A threonine on one of the target's helices sits in a busy spot: in the starting model, a binder aspartate hydrogen-bonds to it while two binder leucines lean against it. The target is a GntR family transcriptional regulator from the Terrabacteria group, possibly a single domain of it, and the binder is a helical miniprotein of 73 residues.

Target sequence: MQINFEDERPIFVQIADGIEDAILTGAFEESGQIPSITELSVSYKINPATALKGISILVDEGIIFKKRGVGMFVAPGAVSKLRDKRKELFFDHYIKKLIEEAKKLGITNEEILGMVERGYQE

Starting binder: SEAERAARAFYLAGVIFKNGSADDLMAIAREADNGREIAQQVENIREGYEKGDAMKIRRALRRLDELLEELEQ

Predicted structure:
Amino acid sequence: MQINFEDERPIFVQIADGIEDAILTGAFEESGQIPSITELSVSYKINPATALKGISILVDEGIIFKKRGVGMFVAPGAVSKLRDKRKELFFDHYIKKLIEEAKKLGITNEEILGMVERGYQE
Amino acid sequence: SEAERAARAFYLAGVIFKNGSADDLMAIAREADNGREIAQQVENIREGYEKGDAMKIRRALRRLDELLEELEQ
């Protein structure tokens, strides 16, 4: 994952989100080890304090955990927890914007439902 | 392999000193309870890099990661 400097969110939030994406896609497996703080800093070209802050979000949420002297790992159940979190945010991040634009274009409820059905078939 | 691990260690050490991460680590060290130990590991990485000592770099990176993971937010 690469940091998007056009993204207005704080860098440490973008790092946390990127690690979440890697977990959701299976790039980081549950119970598997994730990169260390220094490796994340190098990979994302960010200072270690920012990487620490991003990691701390995920530790506080129970998405990753630390094994003393070994490293950091994806918690069992992390994928399910992340999916639930992302589903709760789905309406605000995607559906609201979709409906606002549809209203500007005069797209009716029935028309938008048809478009969604078509999208699932593609 | 040991050769791949050595190459990775030199790569990480080089990037740390080229992109300013060493300065950021020293700033963290000034504020941290374990700051003397963090600073020591940054120096150990520098010495290993200058002497071509991959094992010293690897040990210092491992210890540095442990120290950073122990920091309070």

Every structure and outcome here is computed, and none comes from an assay. Each candidate makes one replacement in the binder and is compared with the baseline, the best design so far.

## D24E in helix 2

Binder D24 rests against the target's N47 and P48. Is binding enhanced by D24E? No, it is predicted to diminish. The variant has no reliable pose, but the extra methylene may push the carboxylate out of a close fit.

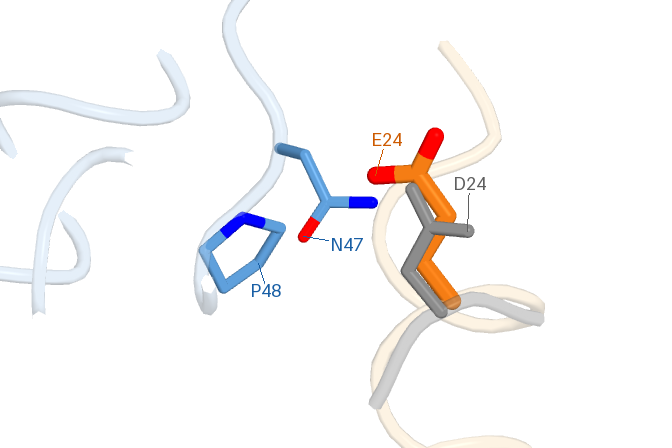
D24E beside target N47 and P48, with the old side chain gray, the new one orange and target residues blue. Dashes in these pictures mark polar contacts in a single prediction; a bond that most other predictions lack is treated as absent in the text.

## D65H in helix 4

Binder D65 hydrogen-bonds to target S36 and T38, and to the backbone of I37 and T38. Can you order D65H without worrying about losing binding? No, predicted binding drops. The model cannot place the histidine with confidence. A small carboxylate suits the exposed backbone amides at the start of a helix, and a ring probably cannot imitate it.

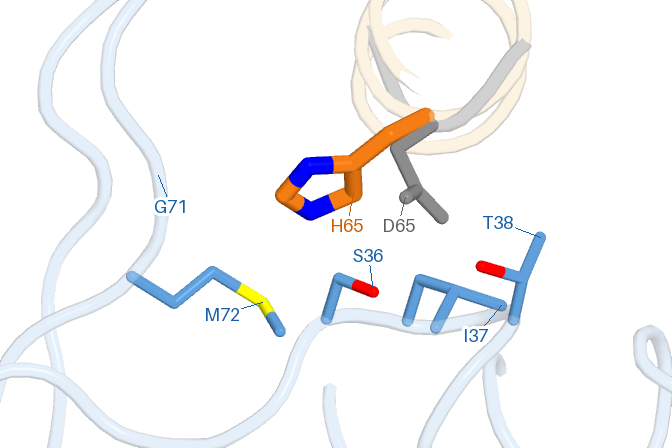
D65H laid onto the baseline's pose, near target S36, I37 and T38.

## E69K in helix 4

Binder E69 touches target K66 and M72, with a backbone hydrogen bond to K66. Does E69K strengthen binding? No, modelled binding gets weaker. The new contacts are uncertain, though a positive charge beside K66 could be repelled.

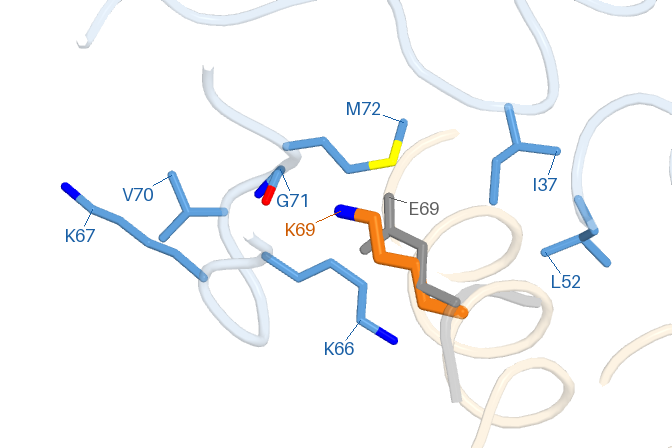
E69K with nearby target residues, including K66, K67 and M72.

## L64N in helix 4

Binder L64 leans on target T38. What does L64N mean for binding? The prediction is reduced binding, with no dependable pose. Polar asparagine probably makes a poorer cover for the threonine than leucine does.

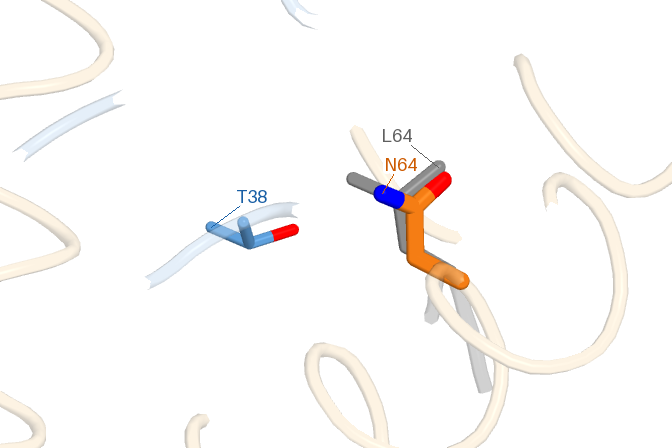
L64N next to target T38.

## L68D in helix 4

Binder L68 nestles against target I37 and L52. With L68D, is binding tightened or loosened? Loosened, by the look of the prediction. The geometry is unresolved, but burying a charge against two hydrophobic side chains is likely to be costly.

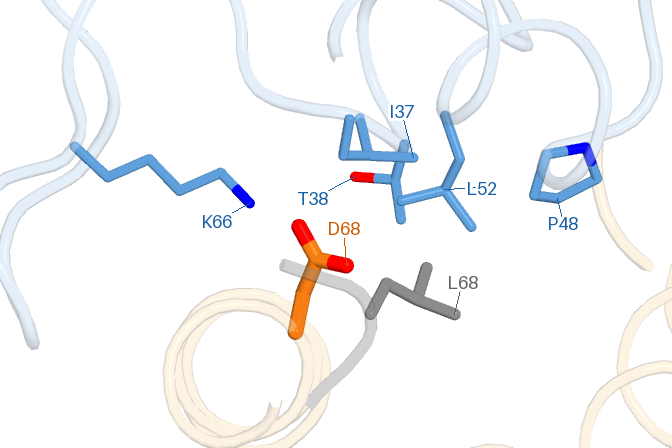
L68D overlaid on the baseline's pose, with target I37 and L52 among its neighbours.

## E69I in helix 4

The baseline still has E69 against target K66 and M72. Does E69I enhance binding? No, computed binding is diminished, and no clear pose emerges. A wholly nonpolar side chain of this size may fit poorly here.

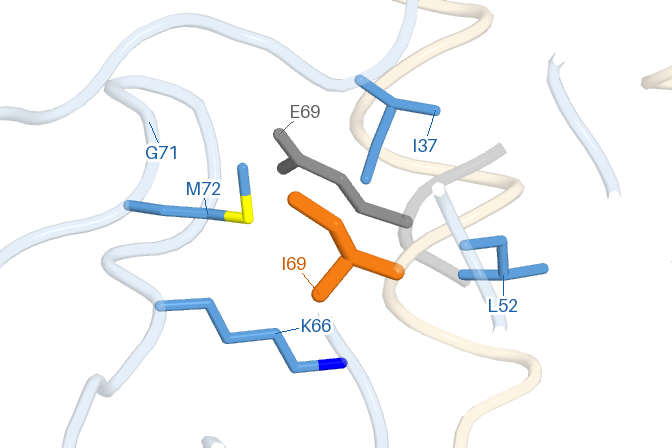
E69I near target K66, G71 and M72.

## E69D in helix 4

E69D keeps the charge beside target K66 and M72 but shortens the side chain. Is it safe to order? No, binding is expected to drop. Without a trustworthy pose the cause stays open, although negative charge alone seems insufficient.

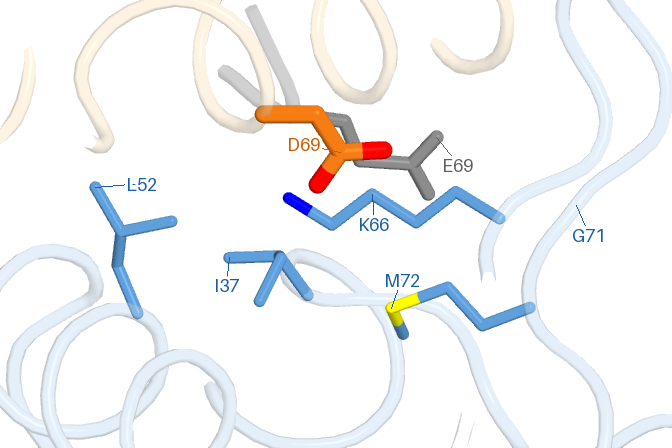
E69D alongside target K66, G71 and M72.

## I28E in helix 2

Binder I28 lies over target P48 and A49. Does I28E make binding stronger? No, it is predicted to weaken, so the starting design remains the baseline. The glutamate's placement is uncertain, but these nonpolar target side chains presumably offer its charge no partner.

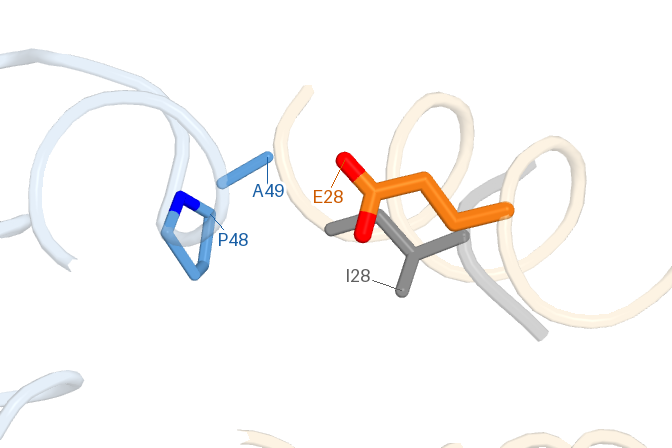
I28E facing target P48 and A49.

## L12A in helix 1

Binder L12 contacts target E39 and V42. What is the consequence of L12A? Predicted binding is enhanced, and this candidate becomes the baseline.

The alanine only grazes V42, but the surrounding contacts shift. Binder Y11 now meets V42, and binder D24 hydrogen-bonds to target N47. Meanwhile, binder R8 loses its salt bridge to E39, and binder V15 and I28 part from target V42 and P48, respectively. Removing bulk may let the helices settle more comfortably against the target.

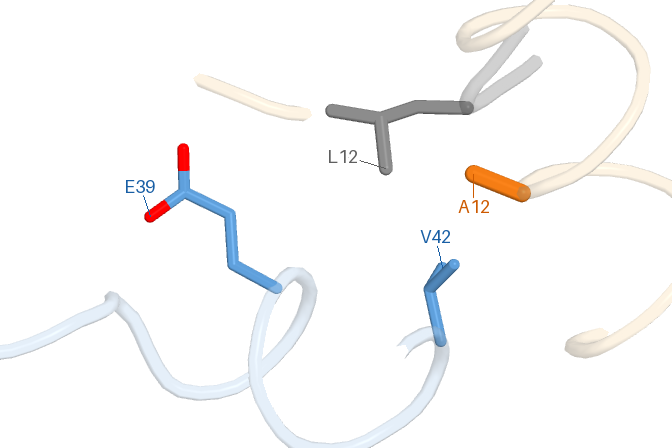
L12A beside target E39 and V42.

## L61I in helix 4

Binder L61 sits against target T38. Does L61I tighten or loosen binding? Seemingly neither, in the model, so L61 stays. Isoleucine also touches T38, suggesting that this contact tolerates different branching.

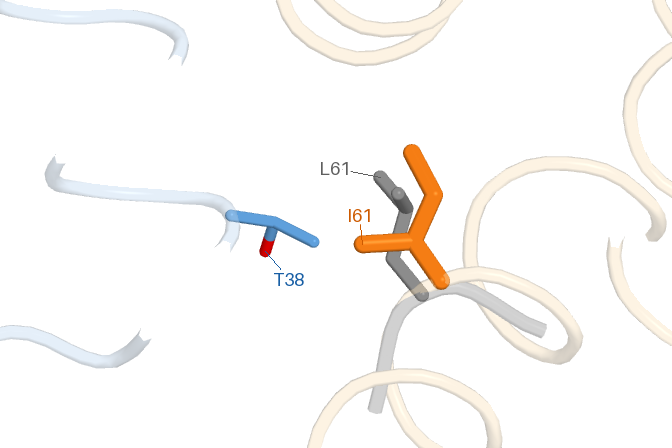
L61I next to target T38.

## D65N in helix 4

D65N swaps an acid for an amide at the binder's hydrogen bonds to target S36, I37 and T38. Is binding enhanced? No, it is predicted to fall sharply, and the pose becomes unreliable. Asparagine is nearly the same size as aspartate, so the site probably depends on the charge and on having both oxygens as acceptors.

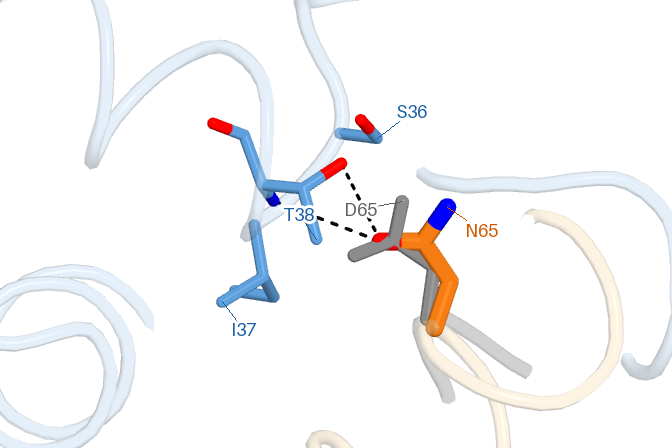
D65N with target S36, I37 and T38.

## E70Q in helix 4

Binder E70 forms a salt bridge with target R68. Can you order E70Q without sacrificing binding? Yes, predicted binding holds steady, though with no gain the baseline keeps E70. Glutamine makes no lasting target contact, so the bridge probably contributes little, as is common for ion pairs exposed to water.

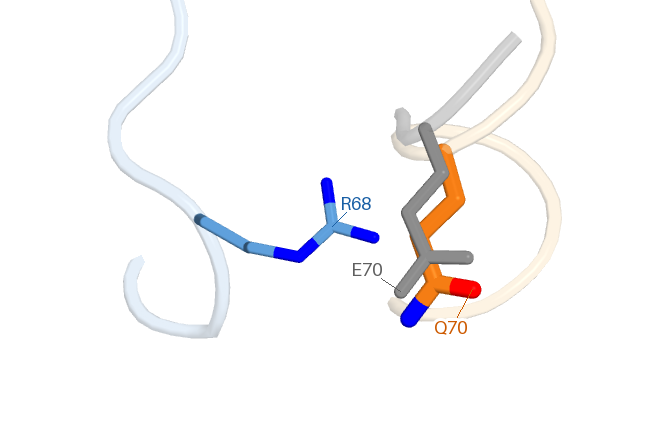
E70Q and target R68.

## E69T in helix 4

In the current baseline, E69 touches target G71 and M72 and has its backbone hydrogen bond to K66. Does E69T strengthen binding? Yes, modelled binding strengthens, and the replacement is carried forward.

Threonine keeps the hydrogen bond and rests against K66 and G71, while binder L68 picks up contact with target L52. A compact, neutral, polar residue may fit where lysine, isoleucine and aspartate do not. Those candidates lack L12A, however, so the comparison is imperfect.

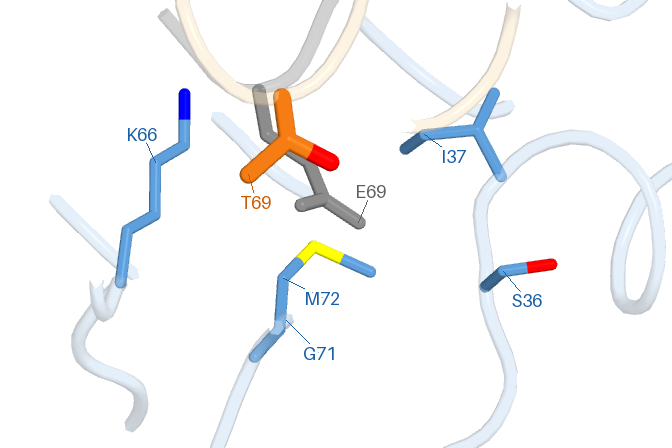
E69T among target residues including K66, G71 and M72.

## I16W in helix 1

Binder I16 just brushes target P48. How does I16W affect binding? Computed binding is reduced, so I16 stays. Tryptophan reaches target T38 and P48 and hydrogen-bonds to S41, while binder E70 loses its packing against target R68. The added contacts do not explain the decline, though the large ring may crowd the interface.

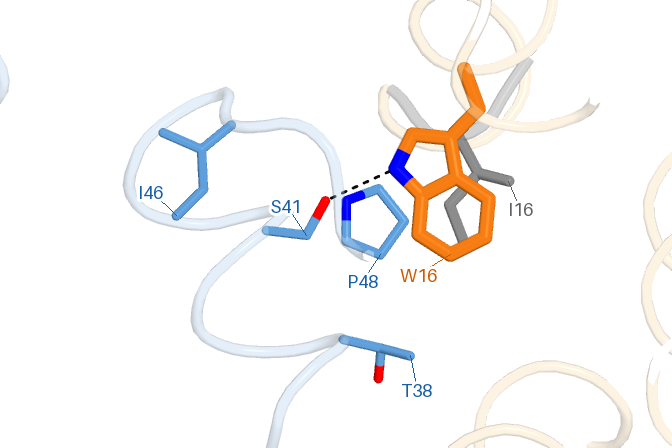
I16W near target T38, S41, I46 and P48.

## E72I in the tail

Binder E72, in the loop after helix 4, has no consistent contact with the target. With E72I, is binding tighter or looser? Tighter, according to the prediction, and I72 joins the baseline.

Isoleucine settles onto target L52 and V59 and makes a backbone hydrogen bond to K66. Anchoring the tail on this hydrophobic patch appears to outweigh the loss of binder L68's contact with L52 and binder E70's packing and salt bridge with target R68.

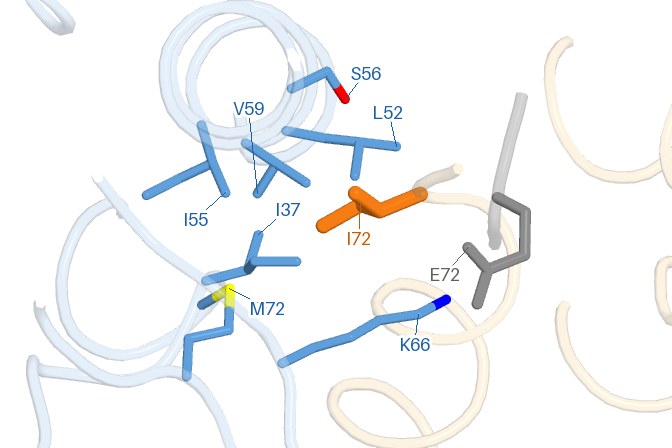
E72I with target residues including L52, I55, V59 and K66.

## L68V in helix 4

Binder L68 now rests on target I37. Is binding enhanced by L68V? No, it is predicted to diminish, and leucine stays. Valine still touches I37, so the contacts alone give no explanation. Together with L68D, the result suggests a need for both hydrophobicity and reach.

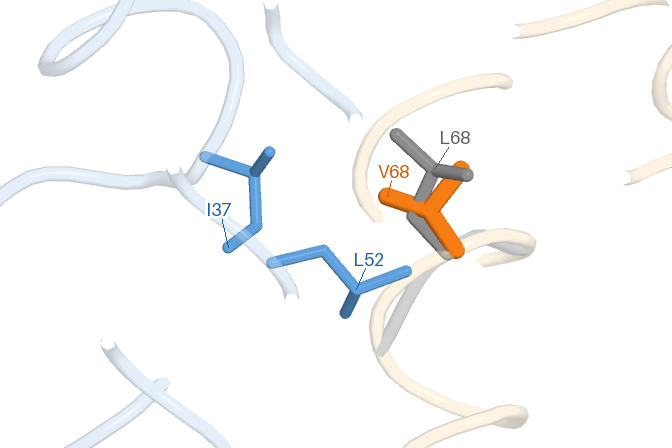
L68V beside target I37 and L52.

## S21L in helix 2

Binder S21 lies against target N47 and P48. Can you order S21L without fear of losing binding? Yes, predicted binding improves greatly, making this the new baseline.

Leucine contacts target S41 instead. Around it, binder I16 meets target V42, binder N19 meets target K45, and binder D24 meets target P48. The larger nonpolar side chain may help seat helices 1 and 2 together along this stretch of the target.

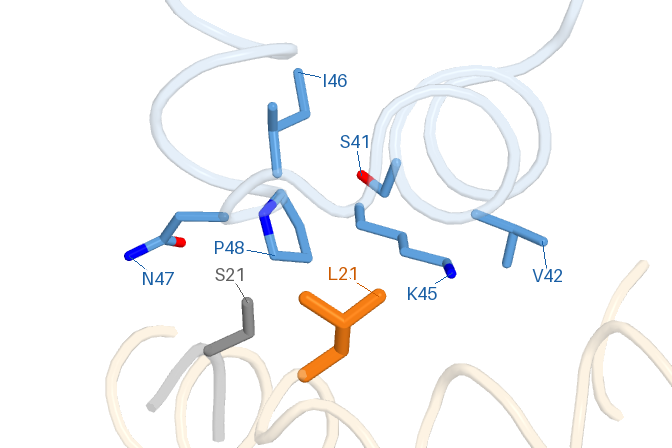
S21L amid target S41, V42, K45, I46, N47 and P48.

## L61F in helix 4

Binder L61 still contacts target T38. Does L61F strengthen binding? No, modelled binding stays about the same, and leucine is kept. Phenylalanine also lies against T38, while binder L21 shifts from target S41 to K45. As with isoleucine, the exact hydrophobic shape seems to matter little.

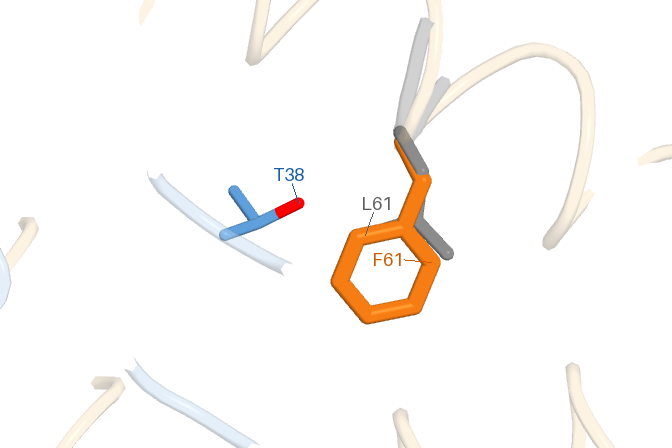
L61F next to target T38.

## What the target wants

The best design overall combines L12A, S21L, E69T and E72I. Its predicted binding is far better than the starting design's, and its interface is modelled with confidence.

Final binder: SEAERAARAFYAAGVIFKNGLADDLMAIAREADNGREIAQQVENIREGYEKGDAMKIRRALRRLDELLTELIQ

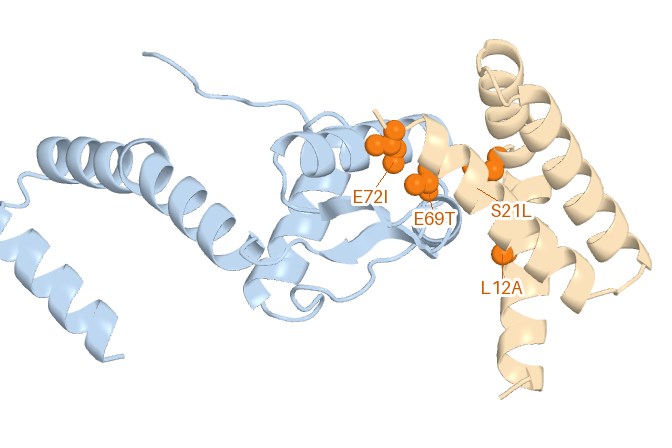
The whole final complex, with the target pale blue, the binder pale orange and side chains that differ from the start as orange spheres.

The predictions favor an aspartate at binder position 65, hydrogen-bonded to target S36, I37 and T38 and flanked by hydrophobic residues. Leucine is preferred at 64 and 68, while 61 accepts leucine, isoleucine or phenylalanine. Further along, they favor threonine at 69 beside target K66, and isoleucine at 72, which in the final model covers target L52, I55, S56 and V59.

On the binder's first two helices, they favor small alanine at 12 against target V42, leucine at 21 against S41, and aspartate at 24 and isoleucine at 28 around P48.

They argue against histidine or even asparagine at 65, acidic or amide replacements like those tried at 28, 64 and 68, a shorter side chain at 68, and extra bulk at 16 or 24. Lysine, isoleucine and aspartate all fare poorly at 69. The salt bridges to target E39 and R68 appear dispensable, so a good fit on the nonpolar patches looks like the better investment.